How does a binder cover oily side chains on a protein surface while accommodating the charges beside them? That is the problem posed by this site on ribonuclease VapC from Sphingobacteriaceae, where aromatic and aliphatic residues lie among lysines, a glutamate and polar loops. The binder is a nanobody, with three variable loops, CDR1 to CDR3, on a supporting framework. All structures and binding effects described here are computed predictions, not measurements.

Target sequence: MNIILVDTSVWVNFFKGNSTRSSLHLKQSLSNTLVATCPTIVQEVLQGVRLDQDFAKIKSMFDETMQLREDQYQLSIESAILYRKLRSVGVTIRKPNDCLIATYAIKNNLAVLHDDKDFDFIAANSELRIVKP

Starting nanobody: EVQLVESGGGLVQPGRSLTLSCAASGFTLSDDISGWYRQAPGKQRELVAAILDDNTLYADSVKGRFTISRDNAKNSIYLQMNSLRPEDTALYYCAKFPSPDDDTVVGGFLKYWGQGTQVTVSS

Predicted starting complex, target first:
């Protein structure tokens, strides 16, 4: 069973109808791939939705994904450790939440599907795996 | 049209077993991921178990207690639930995952799911 964590960057392109390699990969793999999400991704996507009807539809879709659950306090510590490790080798992640999302993926042994180059930098310097569409 | 019908729910005591059934019509279950979801009052719907071919996946909360299976001849999936606990109380749905041709935003990913069957675990 193939399971992937789909980052906010892919969801945004997917909902906007922007055809990136990653958003097309998501669409094409739905029948044979379980889609995982985490609280951070759910918040980032939903907070950008303007219309209540779209919010309800997208929330219902997220309810159908494999929701990753972690001890938030411990996850925050591990995410901070990852950020500090990256900075020590000259990599500064622009969005702090990317380290949090990466930590969810690492703890659950999942590859991340993304449209955000920061995940490539994280993967080069950690245990994070990425999906290469 | 695609139709999924759940059955086998009921009221049971903790520690007992139930088997849920889901009969599918209008599509072949073996072509796509199929699975069981549950929703307790006031909680989010969650994936319980999924199956594709011989591959299965379980939520951590049910691993070792629940078993998903498929009978291709009957176009049906089953959920064997052993060692039931009060926290397993929920409305249980079976569902078919979408194909690439489905609309991706409207109605969520799981367009084909049944009415659900209630499982209540109580003394």
């Amino acid at each position: 069973m193939n399971i992937i964590l789909v980052d906010t960057s892919v969801w945004v392109n997917f909902f906007k109808g922007n055809s990136t390699r990653s958003s097309l990969h998501l669409k094409q793999s739905l029948s044979n791939t379980l889609v995982a999400t985490c609280p951070t991704i759910v918040q980032e996507v939903l907070q950008g939705v303007r219309l209540d009807q779209d919010f309800a539809k997208i929330k219902s879709m997220f309810d159908e994904t494999m929701q990753l659950r972690e001890d938030q306090y411990q996850l925050s510590i591990e995410s901070a450790i990852l950020y500090r490790k990256l900075r020590s080798v000259g990599v500064t992640i622009r969005k702090p939440n990317d380290c949090l999302i990466a930590t969810y993926a690492i703890k659950n042994n999942l590859a991340v599907l993304h449209d955000d180059k920061d995940f490539d930098f994280i993967a080069a310097n950690s245990e994070l795996r990425i999906v290469k569409p | 049209e695609v139709q999924l019908v759940e059955s086998g729910g009921g009221l049971v005591q903790p520690g007992r077993s139930l088997t849920l059934s889901c009969a599918a019509s209008g599509f072949t279950l073996s072509d796509d991921i199929s699975g069981w979801y549950r929703q307790a009052p006031g909680k989010q719907r969650e994936l319980v178990a999924a199956i594709l071919d011989d591959n299965t996946l379980y939520a951590d909360s049910v691993k070792g207690r629940f078993t998903i299976s498929r009978d291709n001849a009957k176009n049906s999936i089953y959920l064997q639930m052993n060692s039931l606990r009060p926290e397993d109380t929920a409305l249980y749905y079976c569902a078919k995952f979408p194909s690439p041709d489905d609309d991706t935003v409207v109605g969520g990913f799981l367009k084909y799911w049944g009415q659900g069957t209630q499982v209540t675990v109580s003394s």

Residues are numbered sequentially along each chain, not by an antibody scheme. Each mutant is made from, and compared with, the best design so far, called the working design.

## Mutant 1: F109L

Problem: In the binder's CDR3, F109L trades an aromatic ring for a smaller, branched hydrocarbon. How does it fare?

Solution: It ranks lower, and F109 stays. The phenylalanine lies against target W11, L30, M61 and T65, while its backbone hydrogen-bonds to target E64. The mutant has no reliably predicted pose, so lost packing is only a possible explanation.

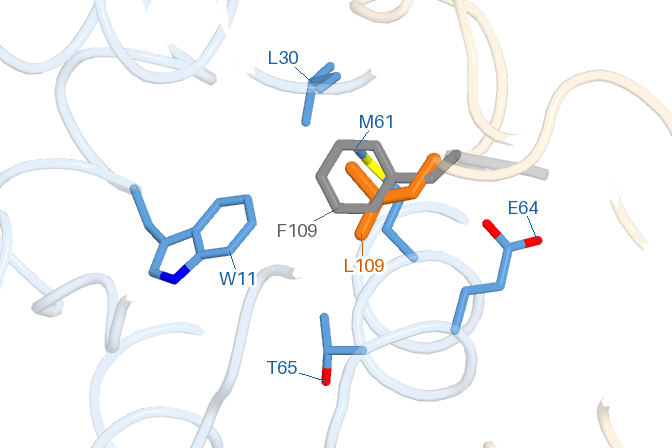
Binder mutation F109L, with the old side chain in gray, the new one in orange, and target W11, L30, M61, E64 and T65 in blue. Only one of the repeated predictions is pictured each time, with dashes for its possible hydrogen bonds; some don't hold up in repeat predictions, and the text doesn't count them.

## Mutant 2: I51L

Problem: I51L moves a side-chain branch in the binder's CDR2. What follows?

Solution: The mutation is predicted to be harmful and is dropped. I51 only grazes target M1, and the leucine version cannot be placed with confidence. So marginal a contact does not explain the result.

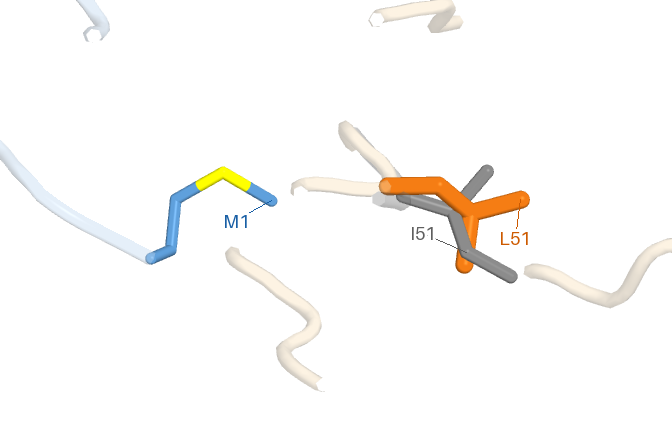
Binder mutation I51L near target M1, with the mutant laid onto the earlier design's pose.

## Mutant 3: N55D

Problem: What happens when N55D turns an amide in CDR2 into a carboxylate?

Solution: The mutant ranks higher and becomes the working design. N55 rests against target M1; D55 keeps that contact and adds a hydrogen bond to the M1 backbone. Carboxylates are good hydrogen-bond acceptors, which may account for the gain. Elsewhere, target E64 loses its packing with binder Y37 and its salt bridge with binder R45.

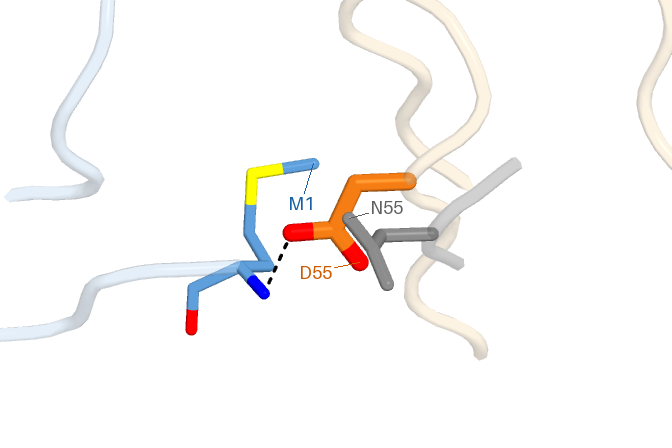
Binder mutation N55D beside target M1.

## Mutant 4: F97L

Problem: F97L puts leucine in place of a ring near the start of CDR3. Where does it rank?

Solution: Far lower, so F97 is retained. The ring lies against target L34, and no dependable pose emerges without it. Leucine is also hydrophobic, which suggests that the ring's reach or flat shape matters.

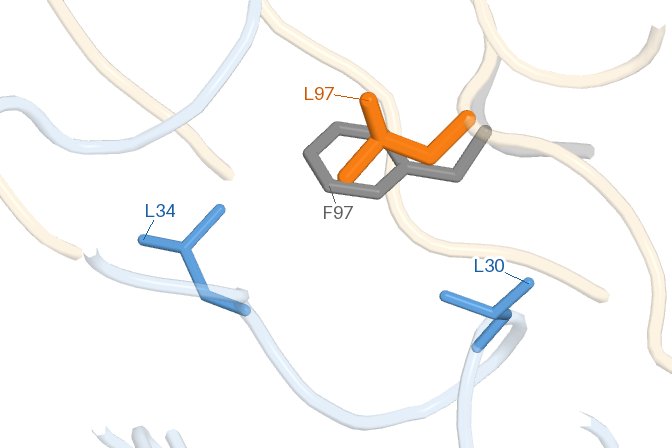
Binder mutation F97L with target L30 and L34.

## Mutant 5: I33Y

Problem: In CDR1, I33Y introduces a larger, hydroxyl-bearing ring. What is the effect?

Solution: It is predicted to be very harmful and is not kept. I33 nestles among target M1, S31, N32, T33 and L34, forming a backbone-to-backbone hydrogen bond with S31. The mutant's pose is uncertain, but tyrosine may be too bulky for such a close approach.

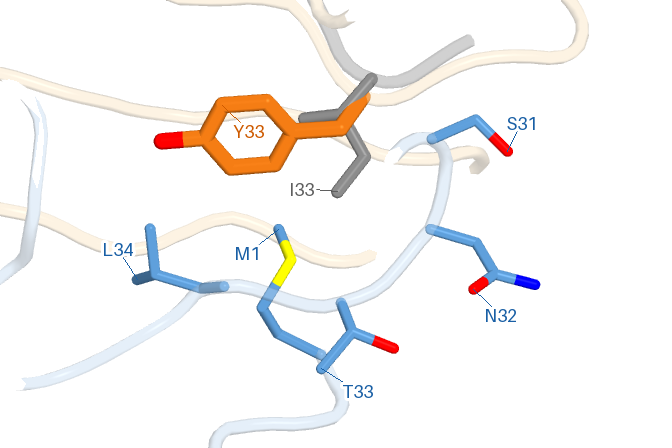
Binder mutation I33Y with target M1, S31, N32, T33 and L34.

## Mutant 6: D103Y

Problem: How does the design respond when D103Y exchanges a CDR3 charge for an aromatic ring?

Solution: It ranks worse, and D103 remains. The aspartate has no consistent target partner, and the mutant has no trustworthy pose, so contacts leave this outcome unexplained.

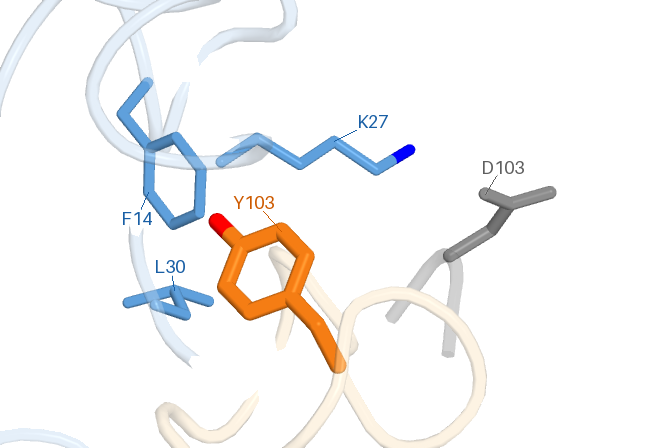
Binder mutation D103Y, laid onto the earlier design's pose, with target F14, K27 and L30.

## Mutant 7: F109L

Problem: The CDR3 mutation F109L is now made in a binder carrying D55. How does it fare?

Solution: This time it ranks better and is carried forward. In this background F109 contacts target W11, F14, L26, L30 and M61. Leucine exchanges L26 for F15 and keeps the others, plausibly fitting this oily patch more comfortably. Only N55D separates this mutant from the first, so a mutation's predicted effect can depend on a residue in another loop.

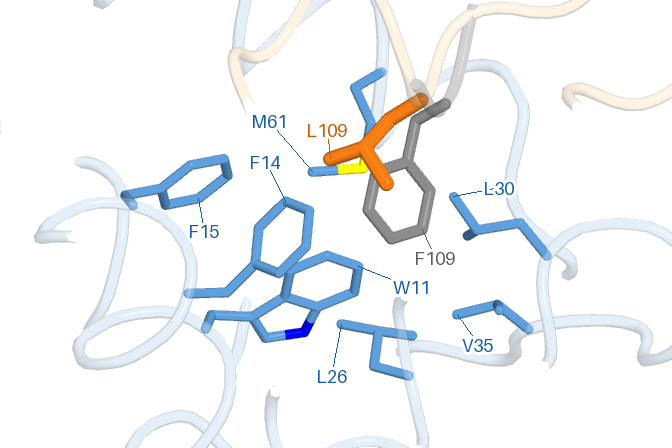
Binder mutation F109L with target W11, F14, F15, L26, L30, V35 and M61.

## Mutant 8: S99L

Problem: S99L makes a small polar CDR3 residue larger and hydrophobic. Does the ranking move?

Solution: The mutant ranks far worse and is set aside. S99 merely brushes target S31, and the leucine variant cannot be positioned reliably. Leucine might disturb the loop's shape, though the contacts do not establish a cause.

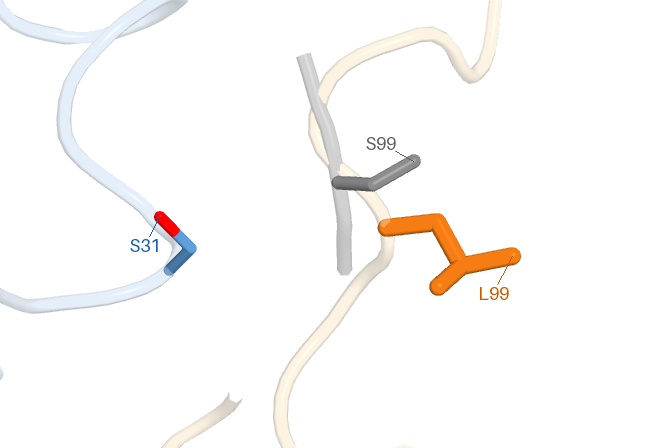
Binder mutation S99L near target S31.

## Mutant 9: T104D

Problem: What comes of adding a negative charge to CDR3 with T104D?

Solution: The mutation is predicted to be helpful and joins the working design. T104 has no persistent target contact at this stage, whereas D104 forms a salt bridge with K57 on a target helix. That charge pairing is the likely benefit. Binder P100 also shifts its packing from target Q28 to K27.

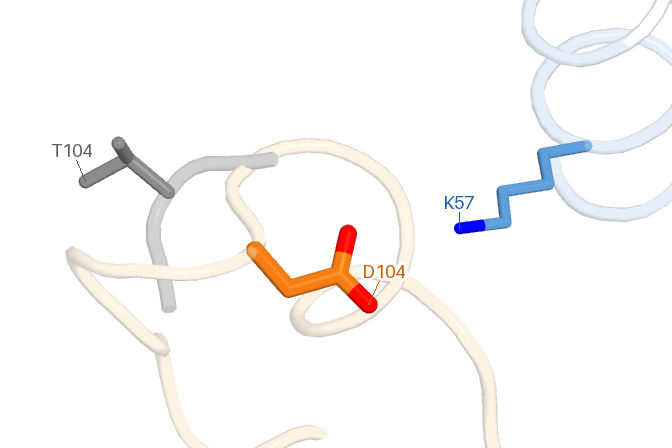
Binder mutation T104D and target K57, with the old binder laid onto the new pose.

## Mutant 10: D32G

Problem: D32G removes an acidic side chain from CDR1. Where does this leave the design?

Solution: It ranks higher, so G32 is kept. D32 touches and hydrogen-bonds to target S31, which glycine hardly reaches. Binder L110 gains packing against target E64, while binder I33 loses contact with target L34. The local contacts do not explain the gain; perhaps glycine's flexibility lets the binder settle differently.

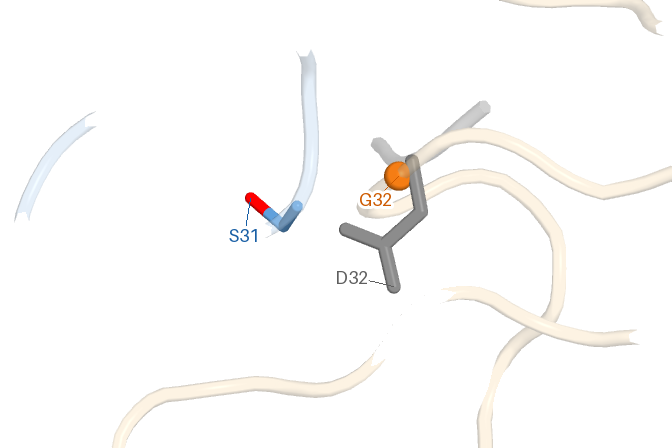
Binder mutation D32G beside target S31.

## Mutant 11: L110W

Problem: Late in CDR3, L110W replaces leucine with a broad double ring. What is the outcome?

Solution: The mutant ranks much lower and is discarded. L110 sits against S60, M61 and E64 on a target helix. Tryptophan keeps only E64, adding hydrogen bonds that involve backbone atoms. Binder I33 and Y37 gain contacts, but the salt bridges from binder D102 and D104 to target K27 and K57 disappear. The ring seems to shift the interface at a cost that the new bonds cannot repay.

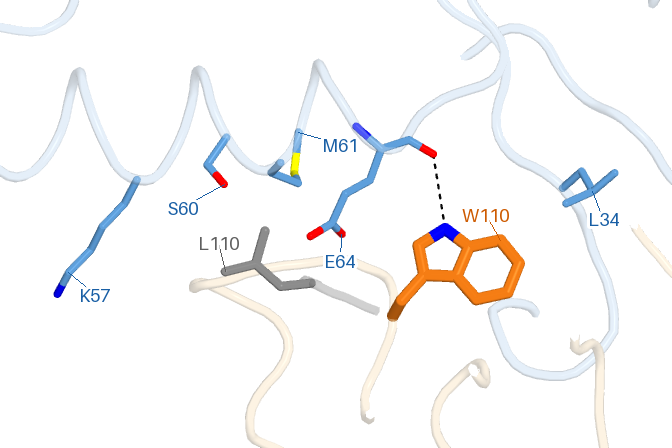
Binder mutation L110W with target L34, K57, S60, M61 and E64.

## Mutant 12: L109V

Problem: L109V shortens a hydrophobic CDR3 side chain by one carbon. How does it compare?

Solution: It ranks far worse, leaving L109 in place. Valine still meets target F14, L30 and M61 but loses leucine's contacts with W11 and F15, probably for lack of reach. Although binder L47 and L57 pick up target L34, other losses include the salt bridge from binder D102 to target K27.

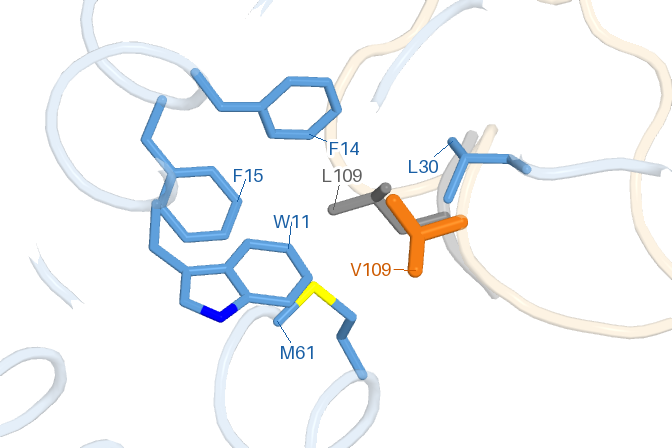
Binder mutation L109V with target W11, F14, F15, L30 and M61.

## Mutant 13: L110Y

Problem: What does a phenol ring do in CDR3, introduced by L110Y?

Solution: It is predicted to be very harmful, and L110 stays. Tyrosine contacts target E64 and bonds to it through its own backbone, but gives up leucine's packing on S60 and M61. Binder Q44 loses target R69, and binder P100 and D102 lose K27. As with tryptophan, aromatic bulk appears to rearrange the interface.

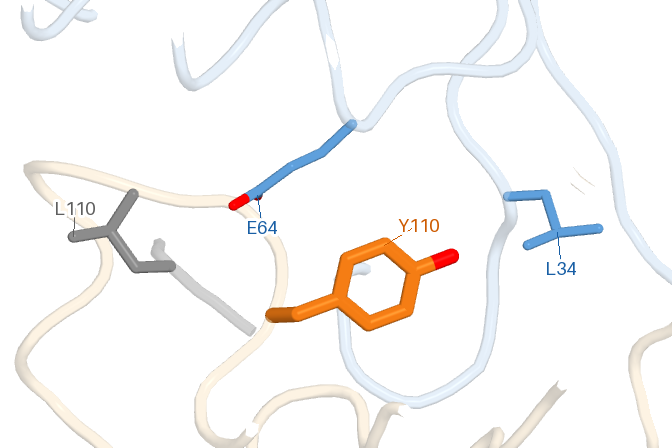
Binder mutation L110Y and target L34 and E64, with the old binder laid onto the new pose.

## Mutant 14: D31T

Problem: D31T swaps a CDR1 carboxylate for a neutral, hydroxyl-bearing side chain. What follows?

Solution: The mutation is predicted to be harmless, ranking about the same, and the working design keeps D31. Aspartate only skims target S31 and threonine finds no lasting partner, so little seems to be at stake.

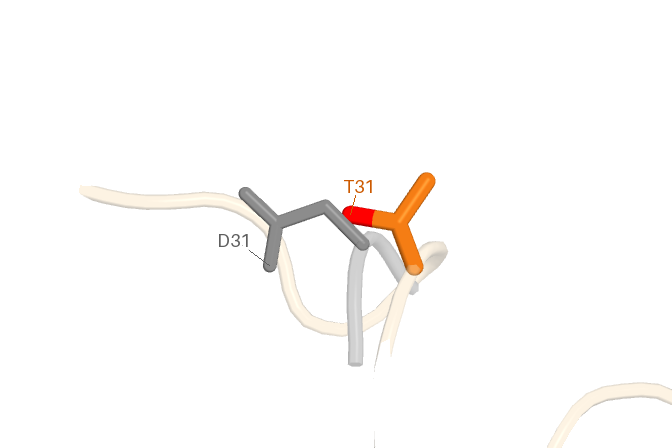
Binder mutation D31T, with no target residue close enough to be drawn.

## Mutant 15: L110S

Problem: L110S places a small polar side chain in CDR3. How does it rank?

Solution: Much lower, so leucine is retained. Serine loses the packing on target S60 and M61 and scarcely reaches E64. New contacts from binder I33 to target L34 and from binder V105 to target F15 apparently do not compensate. Together with the aromatic mutants, this suggests that the position needs a medium-sized aliphatic side chain.

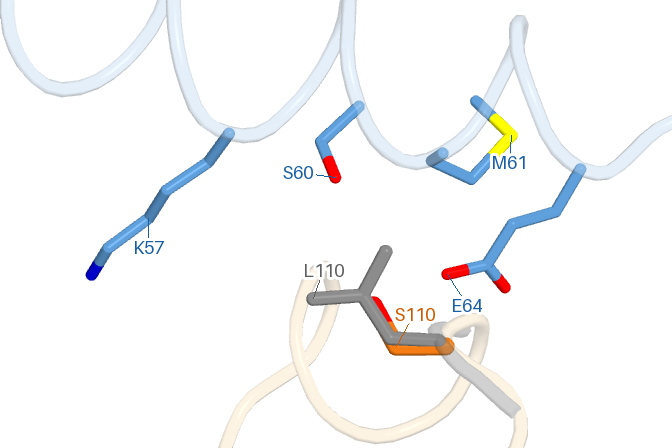
Binder mutation L110S with target K57, S60, M61 and E64.

## What the predictions favor

The best design overall is mutant 10, which carries D32G, N55D, T104D and F109L. It ranks far higher than the start, and its interface is predicted with confidence.

Final nanobody: EVQLVESGGGLVQPGRSLTLSCAASGFTLSDGISGWYRQAPGKQRELVAAILDDDTLYADSVKGRFTISRDNAKNSIYLQMNSLRPEDTALYYCAKFPSPDDDDVVGGLLKYWGQGTQVTVSS

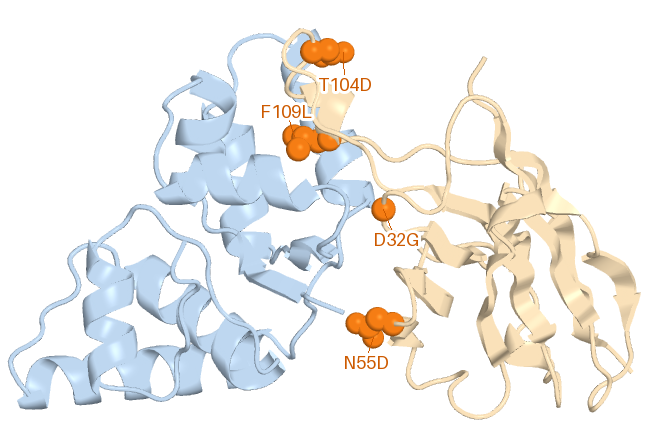
The whole final complex, with the target in pale blue, the binder in pale orange and the side chains that differ from the start as orange spheres.

The predictions favor a hydrophobic CDR3 core of closely matched size. Binder L109 covers target W11, F14, F15, L30 and M61, supported by binder V105 and V106. Binder L110 lies along target S60, M61 and E64, and binder F97 sets its ring against target S31 and L34.

Around this core, they favor complementary polar groups: binder D102 and D104 pair with target K27 and K57, and binder D55 bonds to the backbone of target M1. Binder K111 and W113 hydrogen-bond to target E64. At the target loop around S31, the preferred binder residues are a compact I33 and a flexible G32.

On the binder, the predictions argue against aromatics or serine at 110, valine at 109, tyrosine at 33 or 103, and leucine at 51, 97 or 99. They favor preserving the fitted leucines and the surrounding salt bridges over gaining hydrogen bonds at their expense.